The target is an acyl carrier protein from Actinomycetes.

Target sequence: MAYSEKEILDGLAEIIDEIAGVPAAEVTPEKSFVDDLDIDSLSMVEIAVAAQDKFGVEIPDDQLKDLKTVQDVINYIQK

Starting antibody Fv, numbered sequentially along each chain: VH: EVQLVQSGAEVKKPGESLKISCKASGYTRPIPGHGWVRQMPGKGLEWMGIIYPSIGGTRYSPSFQGQVTISADKSISTAYLQWSSLKASDTAMYYCARRSRKKYYFQYWGQGTLVTVSS VL: DIQMTQSPSSLSASVGDRVTITCQASQDEEIYINWYQQKPGKAPKLLIYDASSLGTGVPSRFSGSGSGTDFTLTISSLQPEDIATYYCQQLSLNLPWTFGQGTKVEIK

Modelled complex:
Amino acid sequence: MAYSEKEILDGLAEIIDEIAGVPAAEVTPEKSFVDDLDIDSLSMVEIAVAAQDKFGVEIPDDQLKDLKTVQDVINYIQK
Amino acid sequence: EVQLVQSGAEVKKPGESLKISCKASGYTRPIPGHGWVRQMPGKGLEWMGIIYPSIGGTRYSPSFQGQVTISADKSISTAYLQWSSLKASDTAMYYCARRSRKKYYFQYWGQGTLVTVSS
Amino acid sequence: DIQMTQSPSSLSASVGDRVTITCQASQDEEIYINWYQQKPGKAPKLLIYDASSLGTGVPSRFSGSGSGTDFTLTISSLQPEDIATYYCQQLSLNLPWTFGQGTKVEIK
């Protein structure tokens, strides 16, 4: 099933808020997980697992390393 | 201030069920994850698992997968740890904990619930 | 699974002594180390996260260091209130996340 960019962003923001406690409003496409949101790698693994479940995609650990921004994850999910 | 208050000590027999609770208060925003840690008598700490109630995600340590159930009721800020059939080896202190924001460590801890399982 | 071996399992030191506790991981994966203090009859308290970052309200006499498989908690000048058991905890990208066996610190 295809998701719009907005649907993916909204879902990611909710997941990031629940797992890492970053307010959903701060989660915008240009934000870097590490540099802007200050999220550690362990929280990113949990975020990725939740995103896989929500959007029906697989994000292997070796590809997760390359997803630096929220937009990167949006692009990955839209493939 | 953030407080985690656990349910009281339990004395049970093998084969009985049990559900213990951990209620959080003093938060102004939803906090990340409810975790559980076991400490057997005279032993160290063991991470059991964590639940994220809004998204329903639960992660268990492999040795506890299928042995306990971690659940939560977000409406009352309460997490639960549950056994369907207790064993004597379940005798331990059980701590609830909440992880910190952004970085993964347990910032907040409950007072512990002592569970004693003996014939 | 990554096992954490703490050394020593117990120690006795005088007030003012420098105390060093080590933790060794069985495998060199990308791991994150937290250190907790547990006083008798109390819940654990975070001291150090991510190997070297000091937890909120933790006295500056506590410090953490290390990388790879070898990590150290140091108390620069032991105080009477530091009587406790100290635990390292490793977190990796894969489960399980394990604690060390603990180090019991006493004042002699």

Every structure and outcome here is a computed prediction, not a laboratory measurement.

Is the variant with tryptophan in place of heavy-chain Tyr52 a weaker or stronger partner for the target?

Prediction: Weaker than the starting design, our baseline. In CDR-H2, tyrosine packs against the target's Glu18, Ile19 and Glu46. Tryptophan keeps tyrosine's hydrogen bond to Glu46 but trades Glu18 and Ile19 for Val49, while heavy-chain Arg59 loses its salt bridge to Glu46. The larger ring seems to fit less well.

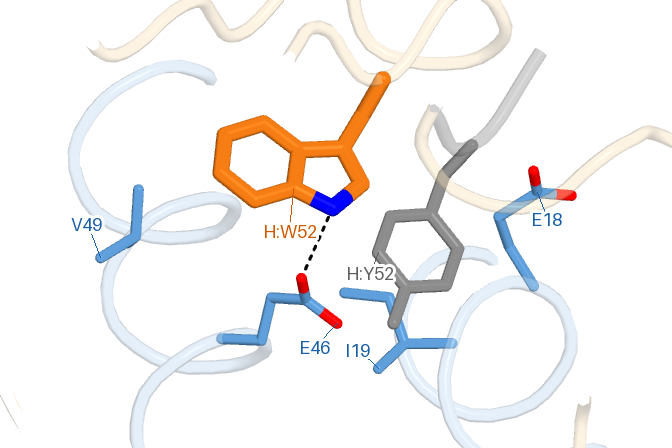
Tryptophan in place of heavy-chain Tyr52 near the target's Glu18, Ile19, Glu46 and Val49, with the old side chain gray, the new one orange and target residues blue. Here and below, any dashes link polar atoms that lie close in one sampled model; the text counts only contacts that most of the models share.

Does leucine in place of heavy-chain Gly33 reduce the binder's affinity for the target?

Prediction: Yes, it reduces it. This CDR-H1 glycine only grazes the target's Glu18, and with leucine no reliable binding arrangement emerges. There may be little room for a bulky side chain.

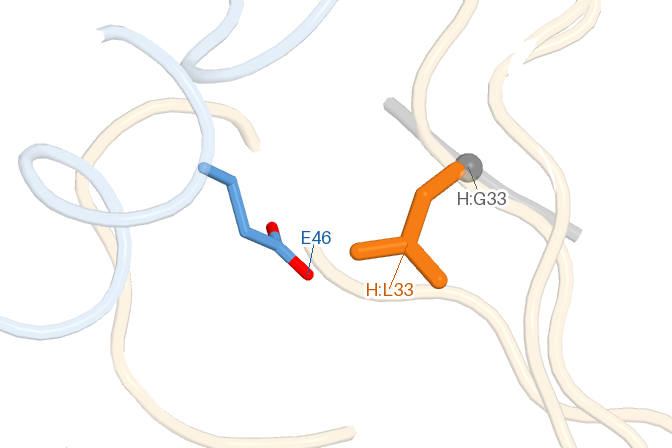
Leucine in place of heavy-chain Gly33, overlaid on the baseline pose, with the target's Glu46.

True or false: does threonine in place of heavy-chain Tyr104 strengthen binding?

Prediction: False; binding gets weaker. In CDR-H3, both residues pack against the target's Leu42 and hydrogen-bond to Asp40 through their backbone. Threonine even adds a hydrogen bond to the target's Ser43, so the contacts don't explain the decline.

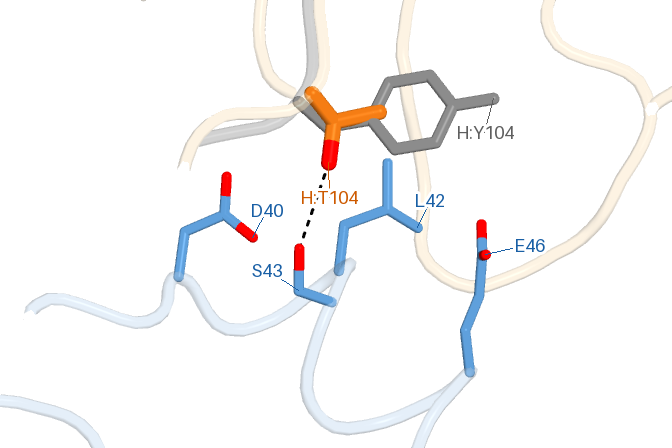
Threonine in place of heavy-chain Tyr104, with the target's Asp40, Leu42 and Ser43.

What's the verdict on proline in place of heavy-chain Ser54, leucine in place of light-chain Tyr32 and serine in place of light-chain Leu91?

Prediction: Unfavourable, with much weaker binding. In the baseline, Ser54 hydrogen-bonds to the target's Glu18 through both backbone and side chain, which proline cannot do. Light-chain Tyr32 and Leu91 cover the target's Leu42, and the tyrosine hydrogen-bonds to Ser41. The variant has no dependable pose, perhaps because both patches are disturbed at once.

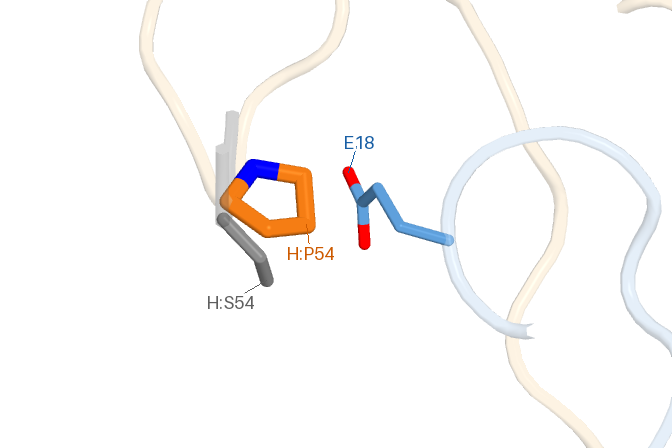
Proline in place of heavy-chain Ser54, overlaid on the baseline pose, with the target's Glu18.

Which word fits binding with lysine in place of heavy-chain Arg101, serine in place of heavy-chain Lys103 and histidine in place of heavy-chain Tyr104: stronger or weaker?

Prediction: Neither; about equal. Lysine keeps arginine's contact with the target's Gly21 and adds a salt bridge to Asp17, and histidine lies against the target's Asp40, Leu42 and Ser43. Serine, however, gives up a salt bridge to the target's Asp38. Gains and losses across CDR-H3 may cancel, and the baseline stays.

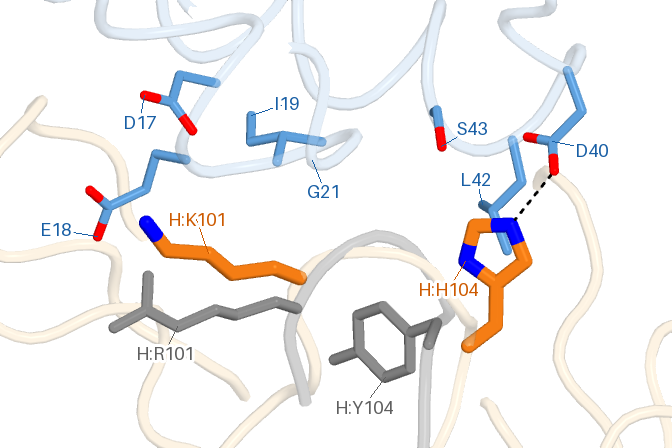
Lysine in place of heavy-chain Arg101 and histidine in place of heavy-chain Tyr104 near the target's Asp17, Gly21, Asp40 and Leu42, with the baseline overlaid on the new pose.

Would you estimate that histidine in place of heavy-chain Gly57 improves, impairs or maintains binding?

Prediction: It likely improves it greatly. This CDR-H2 glycine has no lasting contact, whereas histidine packs against the target's Val49 and Ala50 and hydrogen-bonds to Asp53. A ring with polar nitrogens seems well suited to a helix face where nonpolar residues adjoin an acid. Light-chain Trp97 also gains contact with the target's Glu46. This variant becomes the baseline.

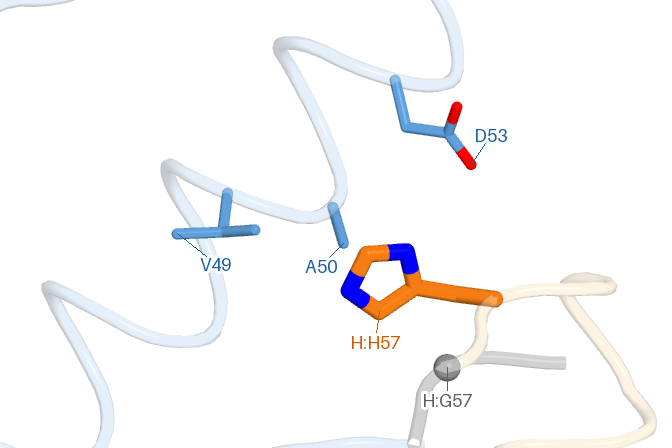
Histidine in place of heavy-chain Gly57, with the target's Val49, Ala50 and Asp53.

Is the binder a weaker or stronger partner with arginine in place of heavy-chain Pro32, tyrosine in place of heavy-chain Ser54 and leucine in place of heavy-chain Arg99?

Prediction: Weaker, it appears. Where proline rests on the target's Glu18, arginine hydrogen-bonds to the backbone of Glu18 and Ile19. Tyrosine also engages Glu18 more closely than serine does. But leucine loses heavy-chain Arg99's hydrogen bond to the target's Ile19 backbone. Removing that charge beside an acidic surface may cost, though no change is tested alone.

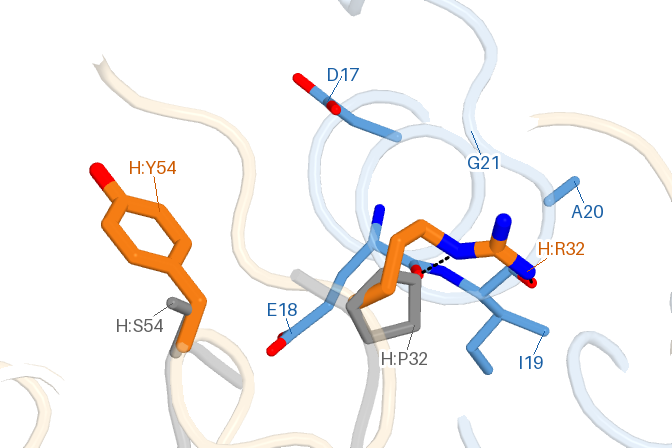
Arginine in place of heavy-chain Pro32 and tyrosine in place of heavy-chain Ser54, with the target's Glu18, Ile19 and Gly21.

Do asparagine in place of heavy-chain Gly56, lysine in place of heavy-chain Arg101 and aspartate in place of light-chain Glu30 together reduce affinity?

Prediction: Yes, they reduce it. Asparagine, like glycine, only skims the target's Asp53. Lysine rests on the target's Gly21 without arginine's hydrogen bond to its backbone, and the shorter aspartate drops glutamate's hydrogen bond to the target's Ser41. Either loss could contribute.

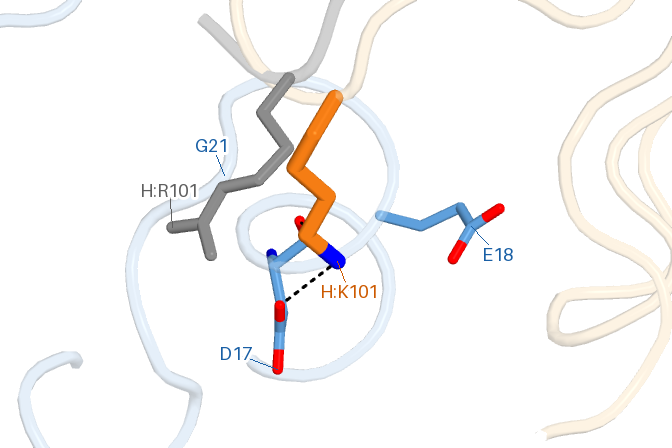
Lysine in place of heavy-chain Arg101, with the target's Asp17, Glu18 and Gly21.

True or false: is binding strengthened by glutamate in place of heavy-chain Arg29, serine in place of heavy-chain Pro32 and phenylalanine in place of light-chain Leu93?

Prediction: False; binding gets weaker. The charge reversal removes a salt bridge to the target's Asp17. In CDR-L3, phenylalanine keeps leucine's contacts with the target's Ser41 and Val45 but loses Leu42. Serine's new hydrogen bonds to the target's backbone at Glu18 and Ile19 apparently fail to compensate.

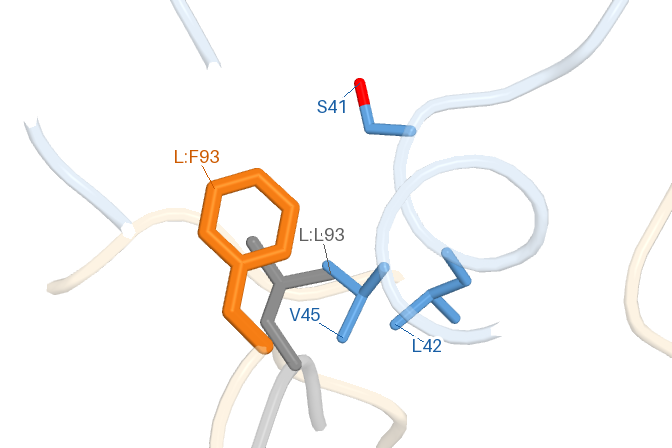
Phenylalanine in place of light-chain Leu93, with the target's Ser41, Leu42 and Val45.

What's the verdict on asparagine in place of heavy-chain Pro53, lysine in place of heavy-chain Tyr104 and leucine in place of light-chain Tyr32?

Prediction: Unfavourable, with far weaker binding. Both tyrosines pack against the target's Leu42, and neither replacement does: lysine turns to the target's Asp40, and leucine makes no stable contact. Asparagine gains a backbone hydrogen bond to the target's Glu18, but heavy-chain Arg59 lets go of the target's Glu46 and Val49. Uncovering the hydrophobic Leu42 is a plausible cause.

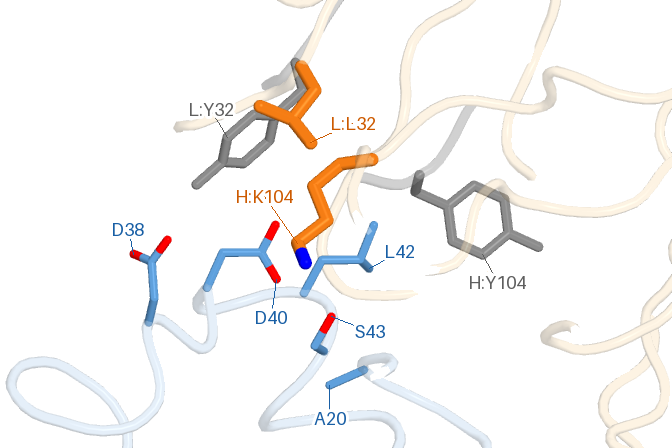
Lysine in place of heavy-chain Tyr104 and leucine in place of light-chain Tyr32 near the target's Asp40 and Leu42, with the baseline overlaid on the new pose.

With tryptophan in place of light-chain Ser92, is binding stronger or weaker?

Prediction: Weaker. Despite its size, tryptophan only brushes the target's Leu42, just as serine does. Neighbouring light-chain Leu93 loses its packing against the target's Ser41 and Leu42, suggesting that the bulk unsettles CDR-L3.

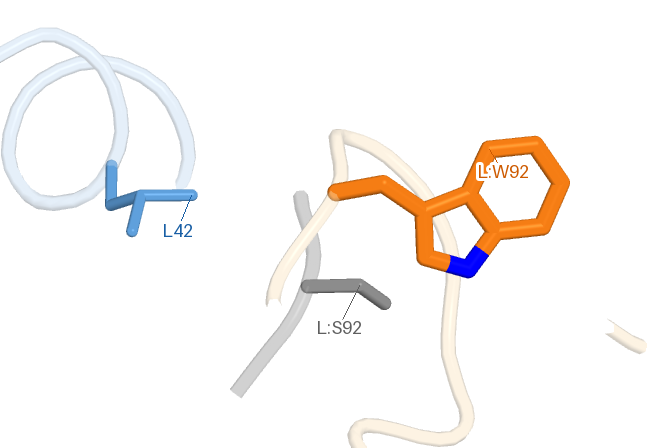
Tryptophan in place of light-chain Ser92, with the target's Leu42.

Does asparagine in place of heavy-chain Tyr52 improve, impair or maintain binding?

Prediction: It likely impairs it severely. Tyrosine packs against the target's Glu18 and Ile19, while asparagine hardly reaches Ile19 or Glu46. Heavy-chain Ile55 also comes away from the target's Glu14, Ile15 and Glu18. Taken with the tryptophan variant, this suggests that tyrosine's particular size and shape help seat CDR-H2.

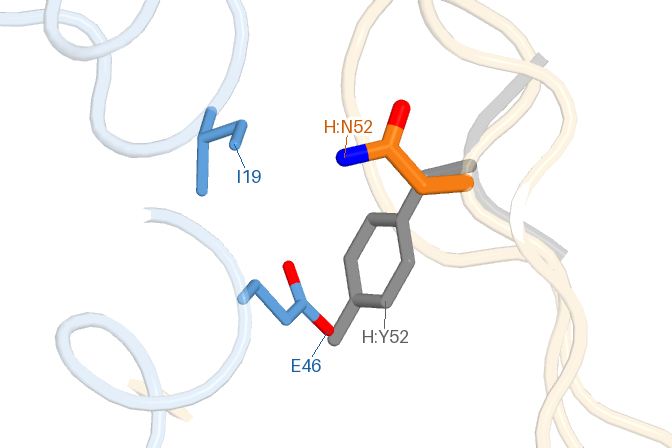
Asparagine in place of heavy-chain Tyr52 near the target's Ile19 and Glu46, with the baseline overlaid on the new pose.

Is the variant with lysine in place of heavy-chain Arg101, glycine in place of heavy-chain Lys102 and histidine in place of heavy-chain Tyr104 a weaker or stronger partner?

Prediction: Stronger, it appears. The new lysine trades a hydrogen bond to the target's Gly21 for a salt bridge to Asp17 and packing against Glu18 and Gly21. Glycine replaces glancing contacts with a backbone-to-backbone hydrogen bond to the target's Ile19. Histidine keeps the target's Leu42 covered and hydrogen-bonds to Asp40. The salt bridge to the target's Glu46 passes from heavy-chain Arg59 to Arg99.

Glycine's flexibility may let CDR-H3 settle closer. However, the earlier variant with this lysine and histidine also differs at heavy-chain positions 57 and 103, so credit belongs to the set. All three changes join the baseline.

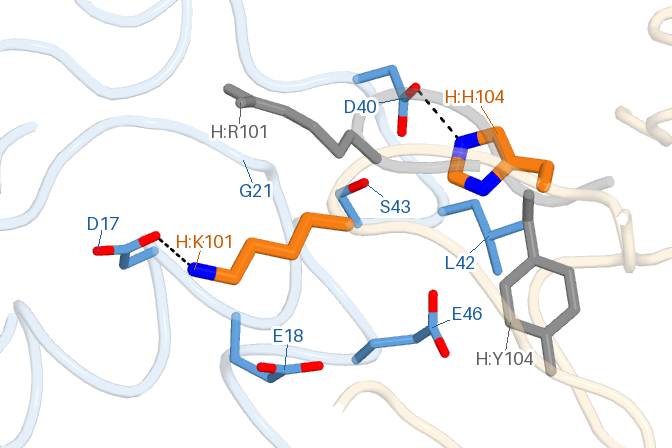
Lysine in place of heavy-chain Arg101 and histidine in place of heavy-chain Tyr104, with the target's Asp17, Glu18, Asp40 and Leu42.

Do isoleucine in place of heavy-chain Gly33, valine in place of heavy-chain Ile55 and histidine in place of heavy-chain Arg59 reduce affinity?

Prediction: Yes, sharply. The new isoleucine packs against the target's Glu18 but loses glycine's backbone hydrogen bond to it. Valine gains such a bond, yet gives up packing against the target's Glu18 and Ile19. Histidine scarcely reaches the target's Val49, where arginine rests. Shorter reach and crowding could both contribute.

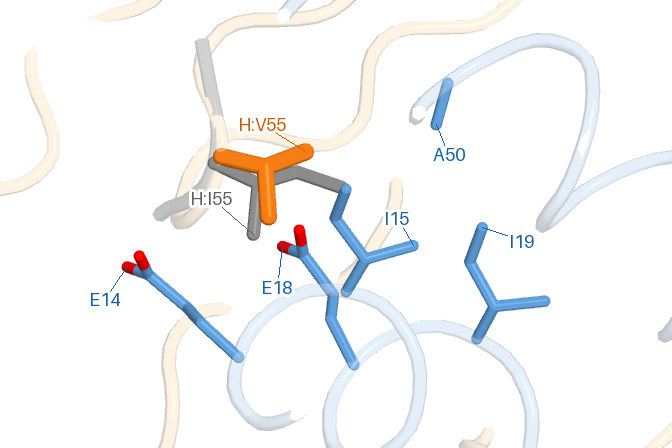
Valine in place of heavy-chain Ile55, with the target's Glu14, Ile15, Glu18 and Ile19.

True or false: does serine in place of heavy-chain Pro32 strengthen binding?

Prediction: False; binding is essentially unchanged. Proline has only marginal contact with the target's Glu18, whereas serine hydrogen-bonds to its backbone and side chain. Heavy-chain Lys101 gains a salt bridge to that glutamate, but heavy-chain Gly33 loses its hydrogen bond to it. This looks like an even exchange, and the baseline stays.

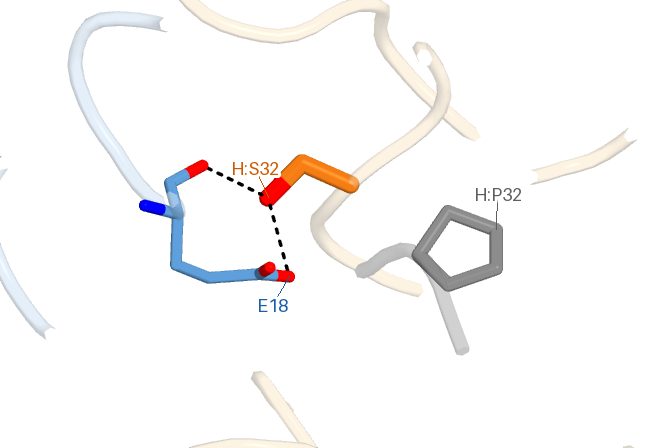
Serine in place of heavy-chain Pro32, with the target's Glu18.

The best design carries heavy-chain His57, Lys101, Gly102 and His104. It is predicted to bind far better than the starting design, with a confidently modelled interface.

Final sequence: VH: EVQLVQSGAEVKKPGESLKISCKASGYTRPIPGHGWVRQMPGKGLEWMGIIYPSIGHTRYSPSFQGQVTISADKSISTAYLQWSSLKASDTAMYYCARRSKGKHYFQYWGQGTLVTVSS VL: DIQMTQSPSSLSASVGDRVTITCQASQDEEIYINWYQQKPGKAPKLLIYDASSLGTGVPSRFSGSGSGTDFTLTISSLQPEDIATYYCQQLSLNLPWTFGQGTKVEIK

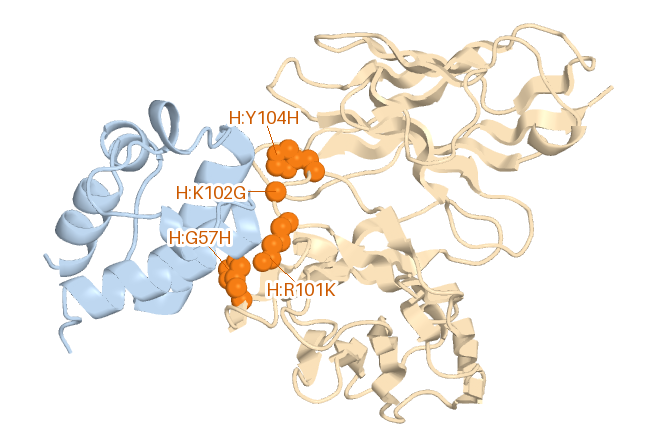
The whole final complex, with the target pale blue, the binder pale orange and side chains that differ from the start as orange spheres.

The predictions favour a binder that covers this target's nonpolar patches and supplies positive charges or hydrogen-bond donors to the acids around them. The clearest gain is heavy-chain His57, against the target's Val49, Ala50 and Asp53. Heavy-chain Tyr52 and Ile55 suit the target's helix from Glu14 to Ile19. In CDR-H3, basic residues at 99 and 101 meet the target's Glu46 and Asp17, with glycine at 102 bonding to its backbone. The target's Leu42 appears to want a ring at heavy-chain 104, together with light-chain Tyr32, Leu91 and Leu93.

The predictions argue against bulk at heavy-chain 33 or light-chain 92, swapping heavy-chain Tyr52 for a larger or smaller residue, and uncovering the target's Leu42. An extra hydrogen bond alone does not reliably improve predicted binding.